The target is the DUF6894 family protein from Mesorhizobium liriopis.

Target sequence: MPRYFFSEFFNGGRVIDDVGKECASDADARREAVEALVPAALKANADLAGKGAYSIHVTDETGRVLFIATLSVFPLDQETTNA

Starting nanobody, numbered sequentially along the chain: QVQLVESGGGLVQAGDSLRLSCAASGRIFSDYVMAWFRQAPGKEREFVAAIEWSGDDTYYADSVRGRFTISKDNAKNTVNLRMNSLKSEDTAIYYCAAGEDTGLRARFRAENFDYWGQGTQVTVSS

A model of the two together, with the target as the first chain:
Amino acid sequence: MPRYFFSEFFNGGRVIDDVGKECASDADARREAVEALVPAALKANADLAGKGAYSIHVTDETGRVLFIATLSVFPLDQETTNA
Amino acid sequence: QVQLVESGGGLVQAGDSLRLSCAASGRIFSDYVMAWFRQAPGKEREFVAAIEWSGDDTYYADSVRGRFTISKDNAKNTVNLRMNSLKSEDTAIYYCAAGEDTGLRARFRAENFDYWGQGTQVTVSS
């Protein structure tokens, strides 16, 4: 089976996957990343407040990025927008 | 709580095989990953191999892929590492570890594992 790599990118950091996982297809690798997104963001202790995002980049064995899954929080400054 | 105890380490010659065993006492939850790490003198602890406790998926560092095989026996609460074609570079203290599976393979870093054994020494002479 093809091997896919799931590297993490977030504010102030990144964690590169040099181990990988064999998945039956690109679609299976994408599903893996989507299912992992919220648990992995919480485990990374990422500061999701404000700018930036937590992302998982799925790459193949050649290093080509196939998918990116992203969790973002966008604060809204509404101090002057009442009414 | 899980307690982990490694066994099977020893002194061998390059090219030999060795089998490490990790016995767990306590409950291993179905969403756990069991893993082997190793630490050579003067180096950081590094990932060797992992296996999902409820599934059959296995994972290997590139340096051991094709030479080492991780396996488990859920009924006996054990994880094994069969090490073939040993090299002097494989000399290290080998640790068994357990932690929650987050679904990310980049998370096979030592800080992501909650439970650790005391380690067993493997020495490969040339």

Every structure and binding outcome here comes from computational prediction, with none measured.

## Variant 1: D57R+R105P

On this prediction, D57R+R105P would make binding weaker than in the starting design. Binder D57, in CDR2, originally forms a salt bridge with target K21. Binder R105, in CDR3, lies against that same lysine despite their like charges and pairs with target E32. The substitutions remove the side chains behind both pairings, but the variant has no reliable pose, so neither change can be singled out. The starting design remains the running best.

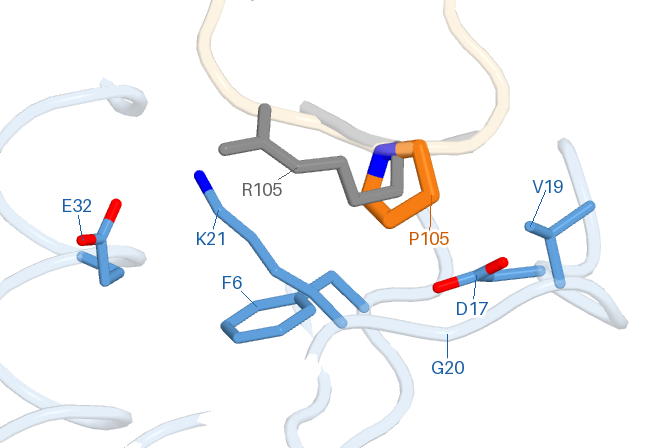
R105P near target V19, G20, K21 and E32, with the old side chain gray, the new one orange and target residues blue. Only one of the repeated predictions is pictured each time, with dashes for its possible hydrogen bonds; only those that persist from model to model count as bonds in the text.

## Variant 2: D57R+T102W

If we introduce D57R+T102W, we can expect looser binding. The charge reversal in CDR2 again gives up the salt bridge to target K21, while in CDR3 a bulky indole replaces the small threonine resting on target K43. The model cannot place this variant with confidence, leaving it unclear whether one substitution or their combination is responsible.

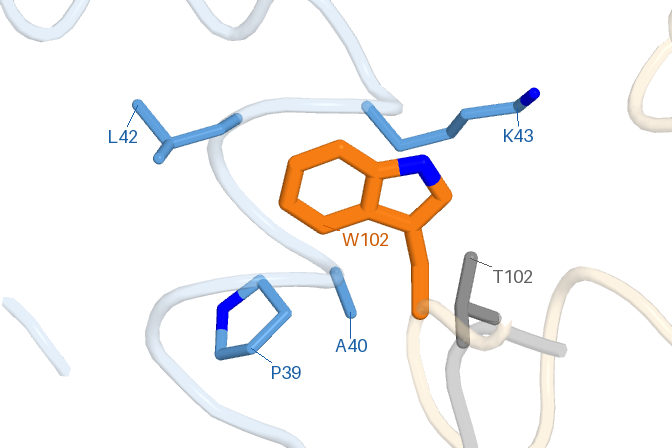
T102W beside target P39, A40, L42 and K43.

## Variant 3: Y59H+L104G

The Y59H+L104G variant is predicted to engage the target less strongly than the running best does. Binder Y59, in CDR2, rests against target K21. Binder L104, in CDR3, fits between the target's strand residues E8 and I56 and helix residues A36 and A40. Glycine would leave that largely nonpolar space empty, a plausible cost, although no dependable pose emerges and the smaller, more polar histidine may also contribute.

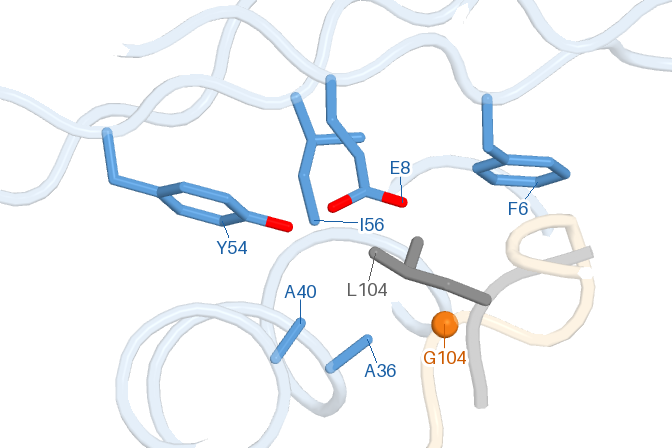
L104G among target E8, A36, A40 and I56.

## Variant 4: L104V+N112Y

Introducing L104V+N112Y leaves predicted binding about the same. The shorter valine keeps contact with target E8 and A40 but no longer reaches A36 or I56. Farther along CDR3, tyrosine grazes target V15 and K43, where N112 has no stable contact, and binder F108 settles against target V19. These additions may offset the valine's reduced reach. Neither substitution is carried forward.

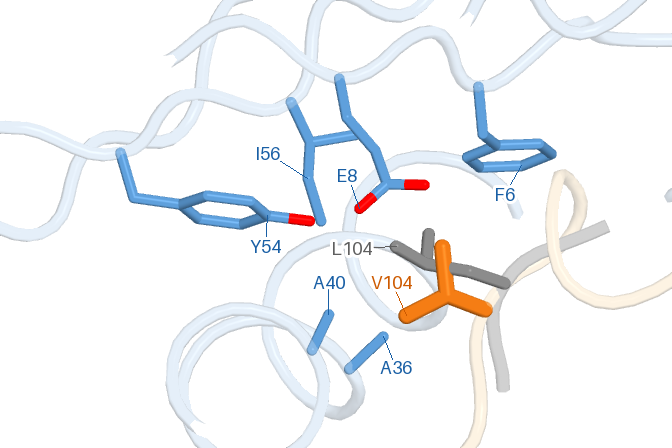
L104V with target E8, A36, A40 and I56 around it.

## Variant 5: R105H+F108D

As modelled, R105H+F108D would weaken binding. Histidine is shorter than arginine and mostly neutral, so it is unlikely to reproduce the salt bridge to target E32. Binder F108, also in CDR3, only brushes target V19, but aspartate would put a charge beside that hydrophobic residue. Either change could matter, and the pose is too uncertain to distinguish them.

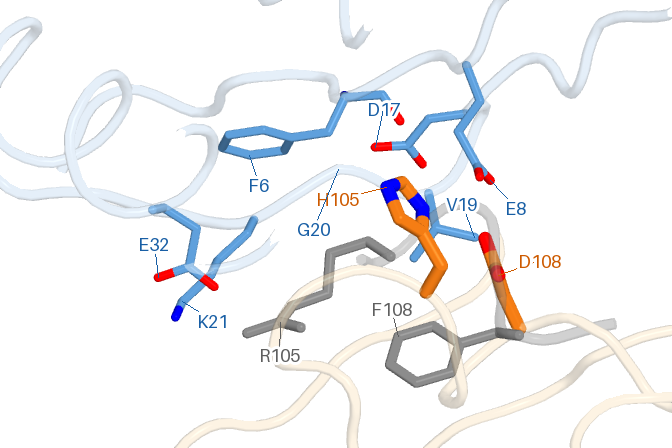
R105H+F108D laid onto the earlier design's pose, near target V19, K21 and E32.

## Variant 6: R105Y+F108L

With R105Y+F108L, what we see is looser predicted binding. Tyrosine removes the charge that pairs with target E32, and leucine keeps the position near target V19 hydrophobic while dropping its aromatic ring. Preserving nonpolar character at binder position 108 is therefore not enough in this combination. No trustworthy pose shows what the new side chains touch.

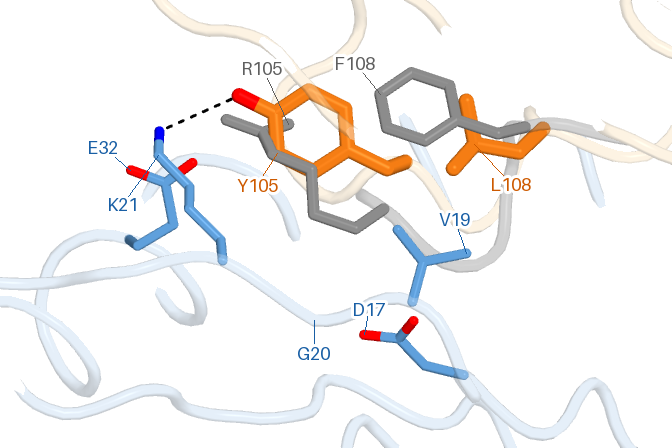
R105Y+F108L beside target D17, V19, K21 and E32.

## Variant 7: L104V+F108L

The L104V+F108L variant is expected to hold the target less strongly than the running best does, and its placement is uncertain. Both substitutions trim hydrophobic side chains, one facing target A36 and I56, the other near target V19. Since L104V is tolerated alongside N112Y, suspicion falls on F108L, perhaps because the ring supports the loop. That remains an inference, as N112Y could be masking a cost of valine.

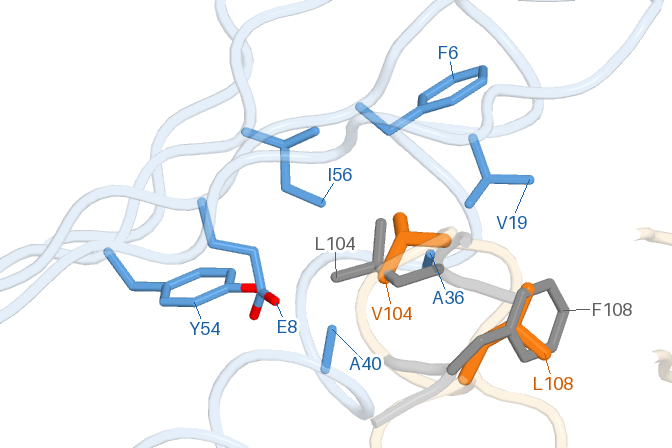
L104V+F108L near target V19, A36, A40 and I56.

## Variant 8: Y59K+N112L

Introducing Y59K+N112L lowers computed binding to the target. Lysine replaces the aromatic ring lying against target K21, which could turn a favorable contact into repulsion between positive charges. Binder N112 has no lasting target contact to lose, though leucine might alter the shape of CDR3. Without a reliable pose, Y59K is only the likelier cause.

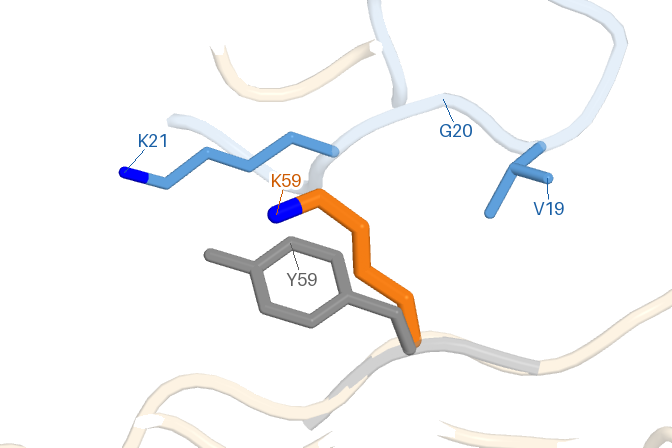
Y59K overlaid on the earlier design's pose, beside target V19, G20 and K21.

## Variant 9: L104R+N112S

On this prediction, L104R+N112S would make binding weaker. Arginine might in principle pair with target E8, but it also brings a long, charged side chain to where leucine meets target A36, A40 and I56. A poor match to those nonpolar neighbors seems likely. The model settles on no clear arrangement, however, and an indirect effect of serine cannot be excluded.

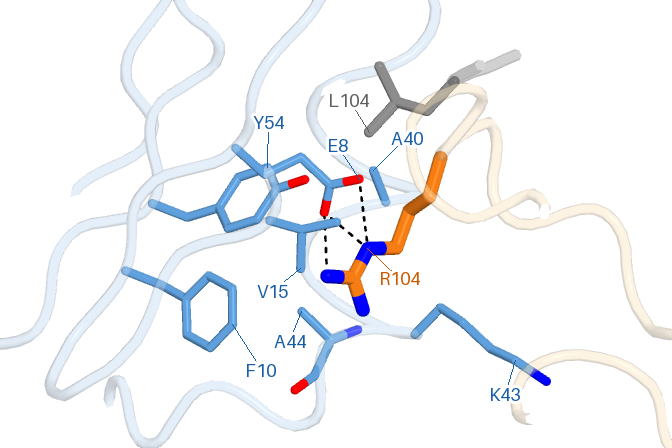
L104R near target E8, F10, A40, K43 and Y54.

## Variant 10: L104S+N112Q

If we introduce L104S+N112Q, the model gives looser binding and no convincing pose. Glutamine is a conservative replacement at a position without stable target contacts. Serine is the larger chemical departure, being small and polar where leucine fills the space between the target's helix and strands. Lost hydrophobic packing is the simplest reading, although this pair does not isolate it.

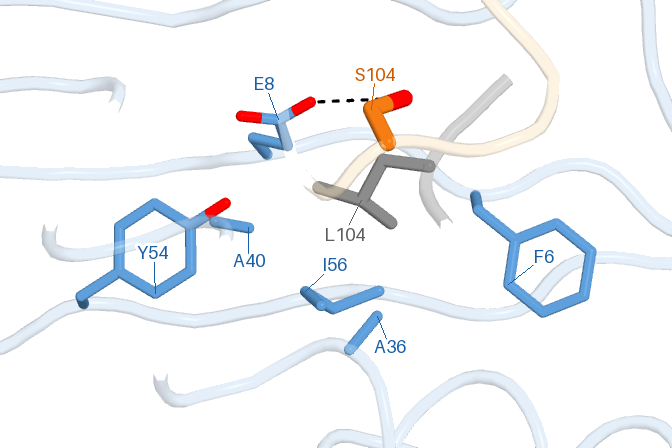
L104S among target F6, E8, A36, A40 and I56.

## Variant 11: Y59L+R107Y

In the prediction, the Y59L+R107Y variant engages the target less strongly than the running best does. Binder R107, in CDR3, forms a salt bridge with target E8, lies along K43 and A44, and hydrogen bonds to the backbone of A40. Tyrosine cannot supply that charge, while Y59L takes away the flat ring against target K21. Both losses are plausible causes, but the new contacts cannot be assigned reliably.

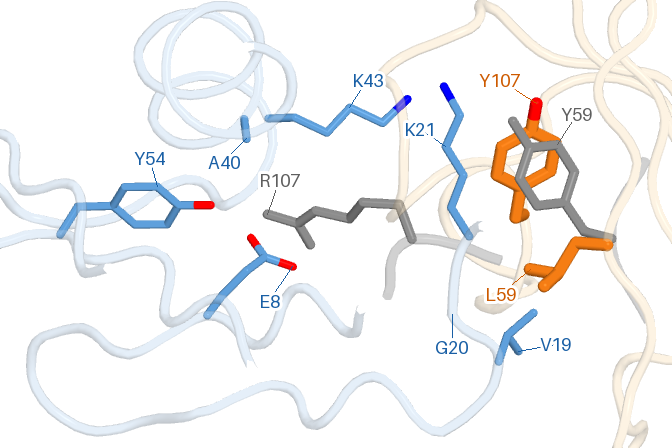
Y59L+R107Y superimposed on the earlier design's pose, with target E8, K21, A40 and K43.

## Variant 12: R105P+A110P

Introducing R105P+A110P raises predicted binding to the target. Binder P105 gives up the salt bridge to target E32 and nestles against V19 and G20 in a target loop, removing a positive charge from beside K21. Binder P110, like the alanine it replaces in CDR3, makes no consistent target contact.

Elsewhere, binder E100 gains a salt bridge to target K43 and binder R109 hydrogen bonds to the backbone of target I16, while binder L104 loses contact with target A40. The prolines may restrict CDR3 to a better-fitting shape. R105P also appears in the unfavorable pairing with D57R, so context seems to matter, and neither proline earns sole credit. Both are carried forward in the new running best.

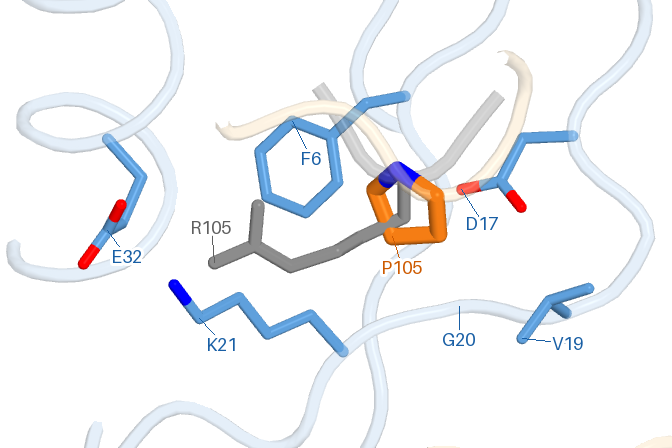
R105P alongside target D17, V19, G20, K21 and E32.

## Variant 13: L104F+P105I

As computed, L104F+P105I would make binding far weaker than in the new running best. Phenylalanine may be too bulky for the space leucine occupies among target E8, A36 and I56. Isoleucine removes proline's backbone constraint next to target V19 and G20. Both replacements are hydrophobic, which suggests that shape matters in this stretch, though there is no credible pose to confirm it.

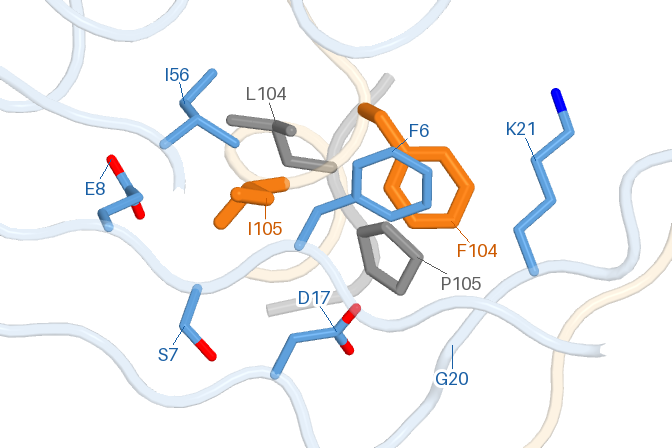
L104F+P105I near target F6, E8, G20, K21 and I56.

## Variant 14: T102Y+R109G

With T102Y+R109G, we can expect looser binding. Tyrosine extends threonine's now marginal contact with target K43 into packing against both P39 and K43. Glycine, however, loses the hydrogen bond from binder R109 to the backbone of target I16 and may make CDR3 more flexible. Those costs could outweigh the added aromatic contact, but the substitutions are not tested separately.

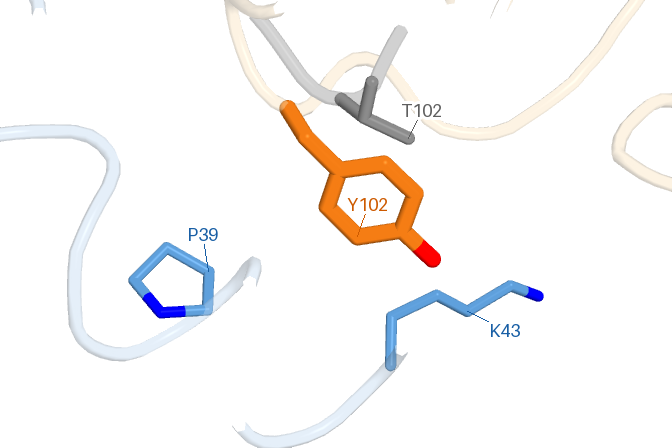
T102Y beside target P39 and K43.

## Variant 15: D57K+T102W

The D57K+T102W variant is predicted to engage the target more strongly than the running best does. Binder K57 loses aspartate's salt bridge to target K21, yet stays against that residue and reaches the backbone of target E22 with a hydrogen bond. Binder W102 lies against target K43, which threonine only skims, and an indole suits the long hydrocarbon stem of a lysine.

Binder P105 also gains contact with target K21, while binder R107 loses its packing against target E8 but keeps the salt bridge. Greater reach and a broader surface may both help. The similar D57R+T102W is unfavorable in the starting design, so the benefit may depend on the prolines. Both substitutions join the running best.

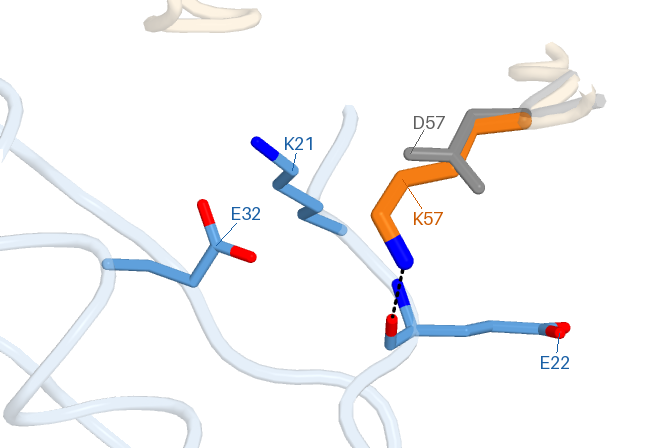
D57K near target K21, E22 and E32.

## Variant 16: Y59W+R107K

Introducing Y59W+R107K sharply lowers modelled binding, although each substitution preserves its chemical class. Tryptophan may crowd the spot where tyrosine meets target K21. Lysine keeps the positive charge but lacks the reach and forked hydrogen-bonding group that arginine offers target E8. With the complex poorly defined, the contacts do not explain the size of the drop.

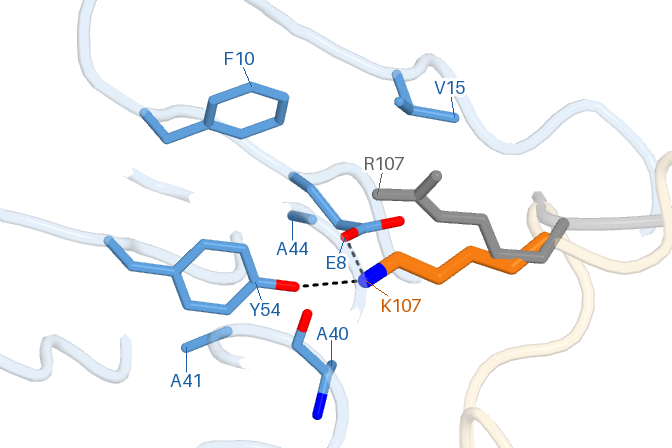
R107K among target E8, F10, V15 and Y54.

## Variant 17: Y59F+L104D

On this prediction, Y59F+L104D would make binding much weaker. Phenylalanine retains the ring facing target K21 and loses only a hydroxyl. Aspartate replaces a leucine that now contacts target F6, E8, A36 and I56, so it would bury a negative charge among nonpolar residues and beside another acid. L104D is the more probable cause, an inference from chemistry since no reliable pose is available.

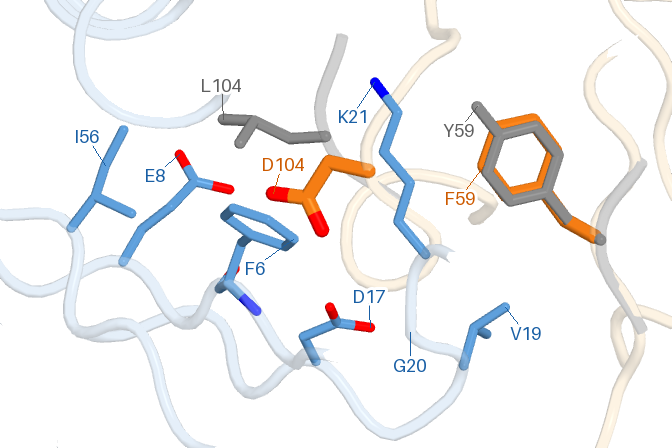
Y59F+L104D laid onto the earlier design's pose, near target F6, E8, K21 and I56.

## Variant 18: R107Q+R109T

If we introduce R107Q+R109T, what we see is far looser predicted binding. Neutral glutamine cannot maintain the salt bridge to target E8, while threonine shortens a side chain that by now only grazes target V15 and I16. The pose is unresolved, but the result fits a preference for arginine at binder position 107. Tyrosine and lysine there also accompany losses, each with a second substitution.

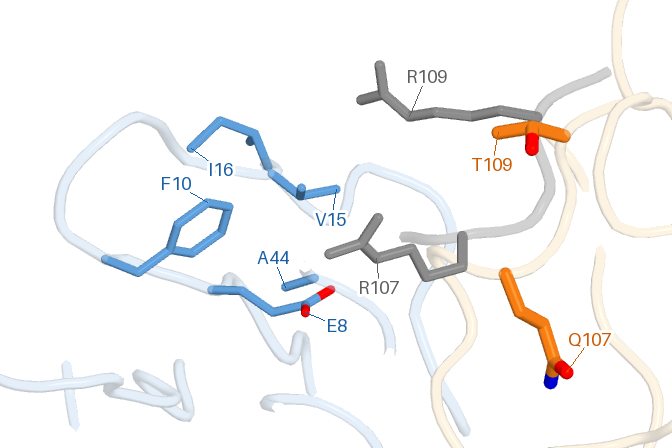
R107Q+R109T beside target E8, F10, V15 and I16.

## Variant 19: K57R+A106G

The K57R+A106G variant is computed to engage the target more strongly than the running best does. Binder R57 preserves the contact with target K21 and the hydrogen bond to the E22 backbone, and adds a salt bridge to target E32, the original partner of binder R105.

In CDR3, glycine trades alanine's packing against target D17 for light contact with V15, I16 and D17. Meanwhile, binder P105 reaches target D17 and the backbone of binder G103 hydrogen bonds to target K21. Arginine's reach and a small loop adjustment around glycine may both contribute, and both substitutions are kept.

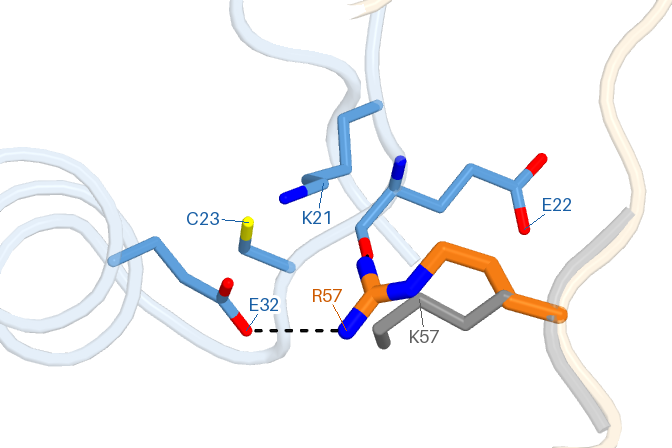
K57R with target K21, E22, C23 and E32.

## The design and its interface

The best design overall is variant 19, which carries D57R+T102W+R105P+A106G+A110P relative to the start. Its predicted binding is far better than the starting design's, with moderate confidence in the modelled interface.

Final sequence: QVQLVESGGGLVQAGDSLRLSCAASGRIFSDYVMAWFRQAPGKEREFVAAIEWSGDRTYYADSVRGRFTISKDNAKNTVNLRMNSLKSEDTAIYYCAAGEDWGLPGRFRPENFDYWGQGTQVTVSS

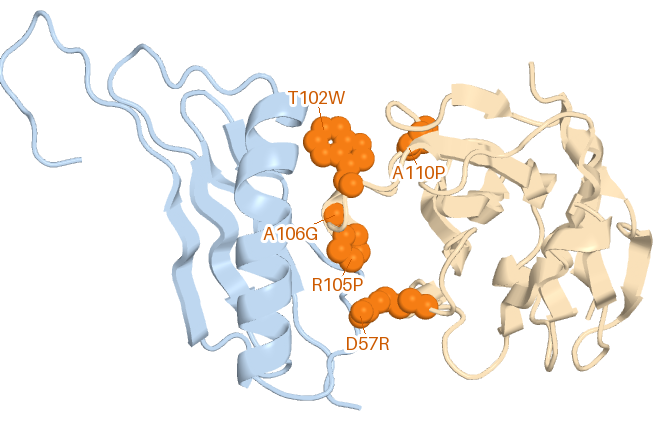
The whole final complex, with the target pale blue, the binder pale orange and side chains that differ from the start as orange spheres.

The predictions favor a CDR3 that places a medium-sized aliphatic side chain, preferably L104, against target F6, E8, A36 and I56, with R107 pairing with target E8. They favor P105 on the target loop around V19, in the company of G106 and P110, and an aromatic W102 and acidic E100 around target K43. In CDR2, they favor Y59 against target V19 and K21 and, with the prolines present, a long basic residue at 57 reaching target E22 and E32. The unchanged framework also contributes, with F47 and R65 meeting target V19 and D62 pairing with target R3.

Because substitutions come in pairs, these individual preferences remain inferences. On that basis, the predictions argue against tiny, polar, charged or aromatic residues at binder position 104, and against replacing binder Y59, R107, F108 or R109.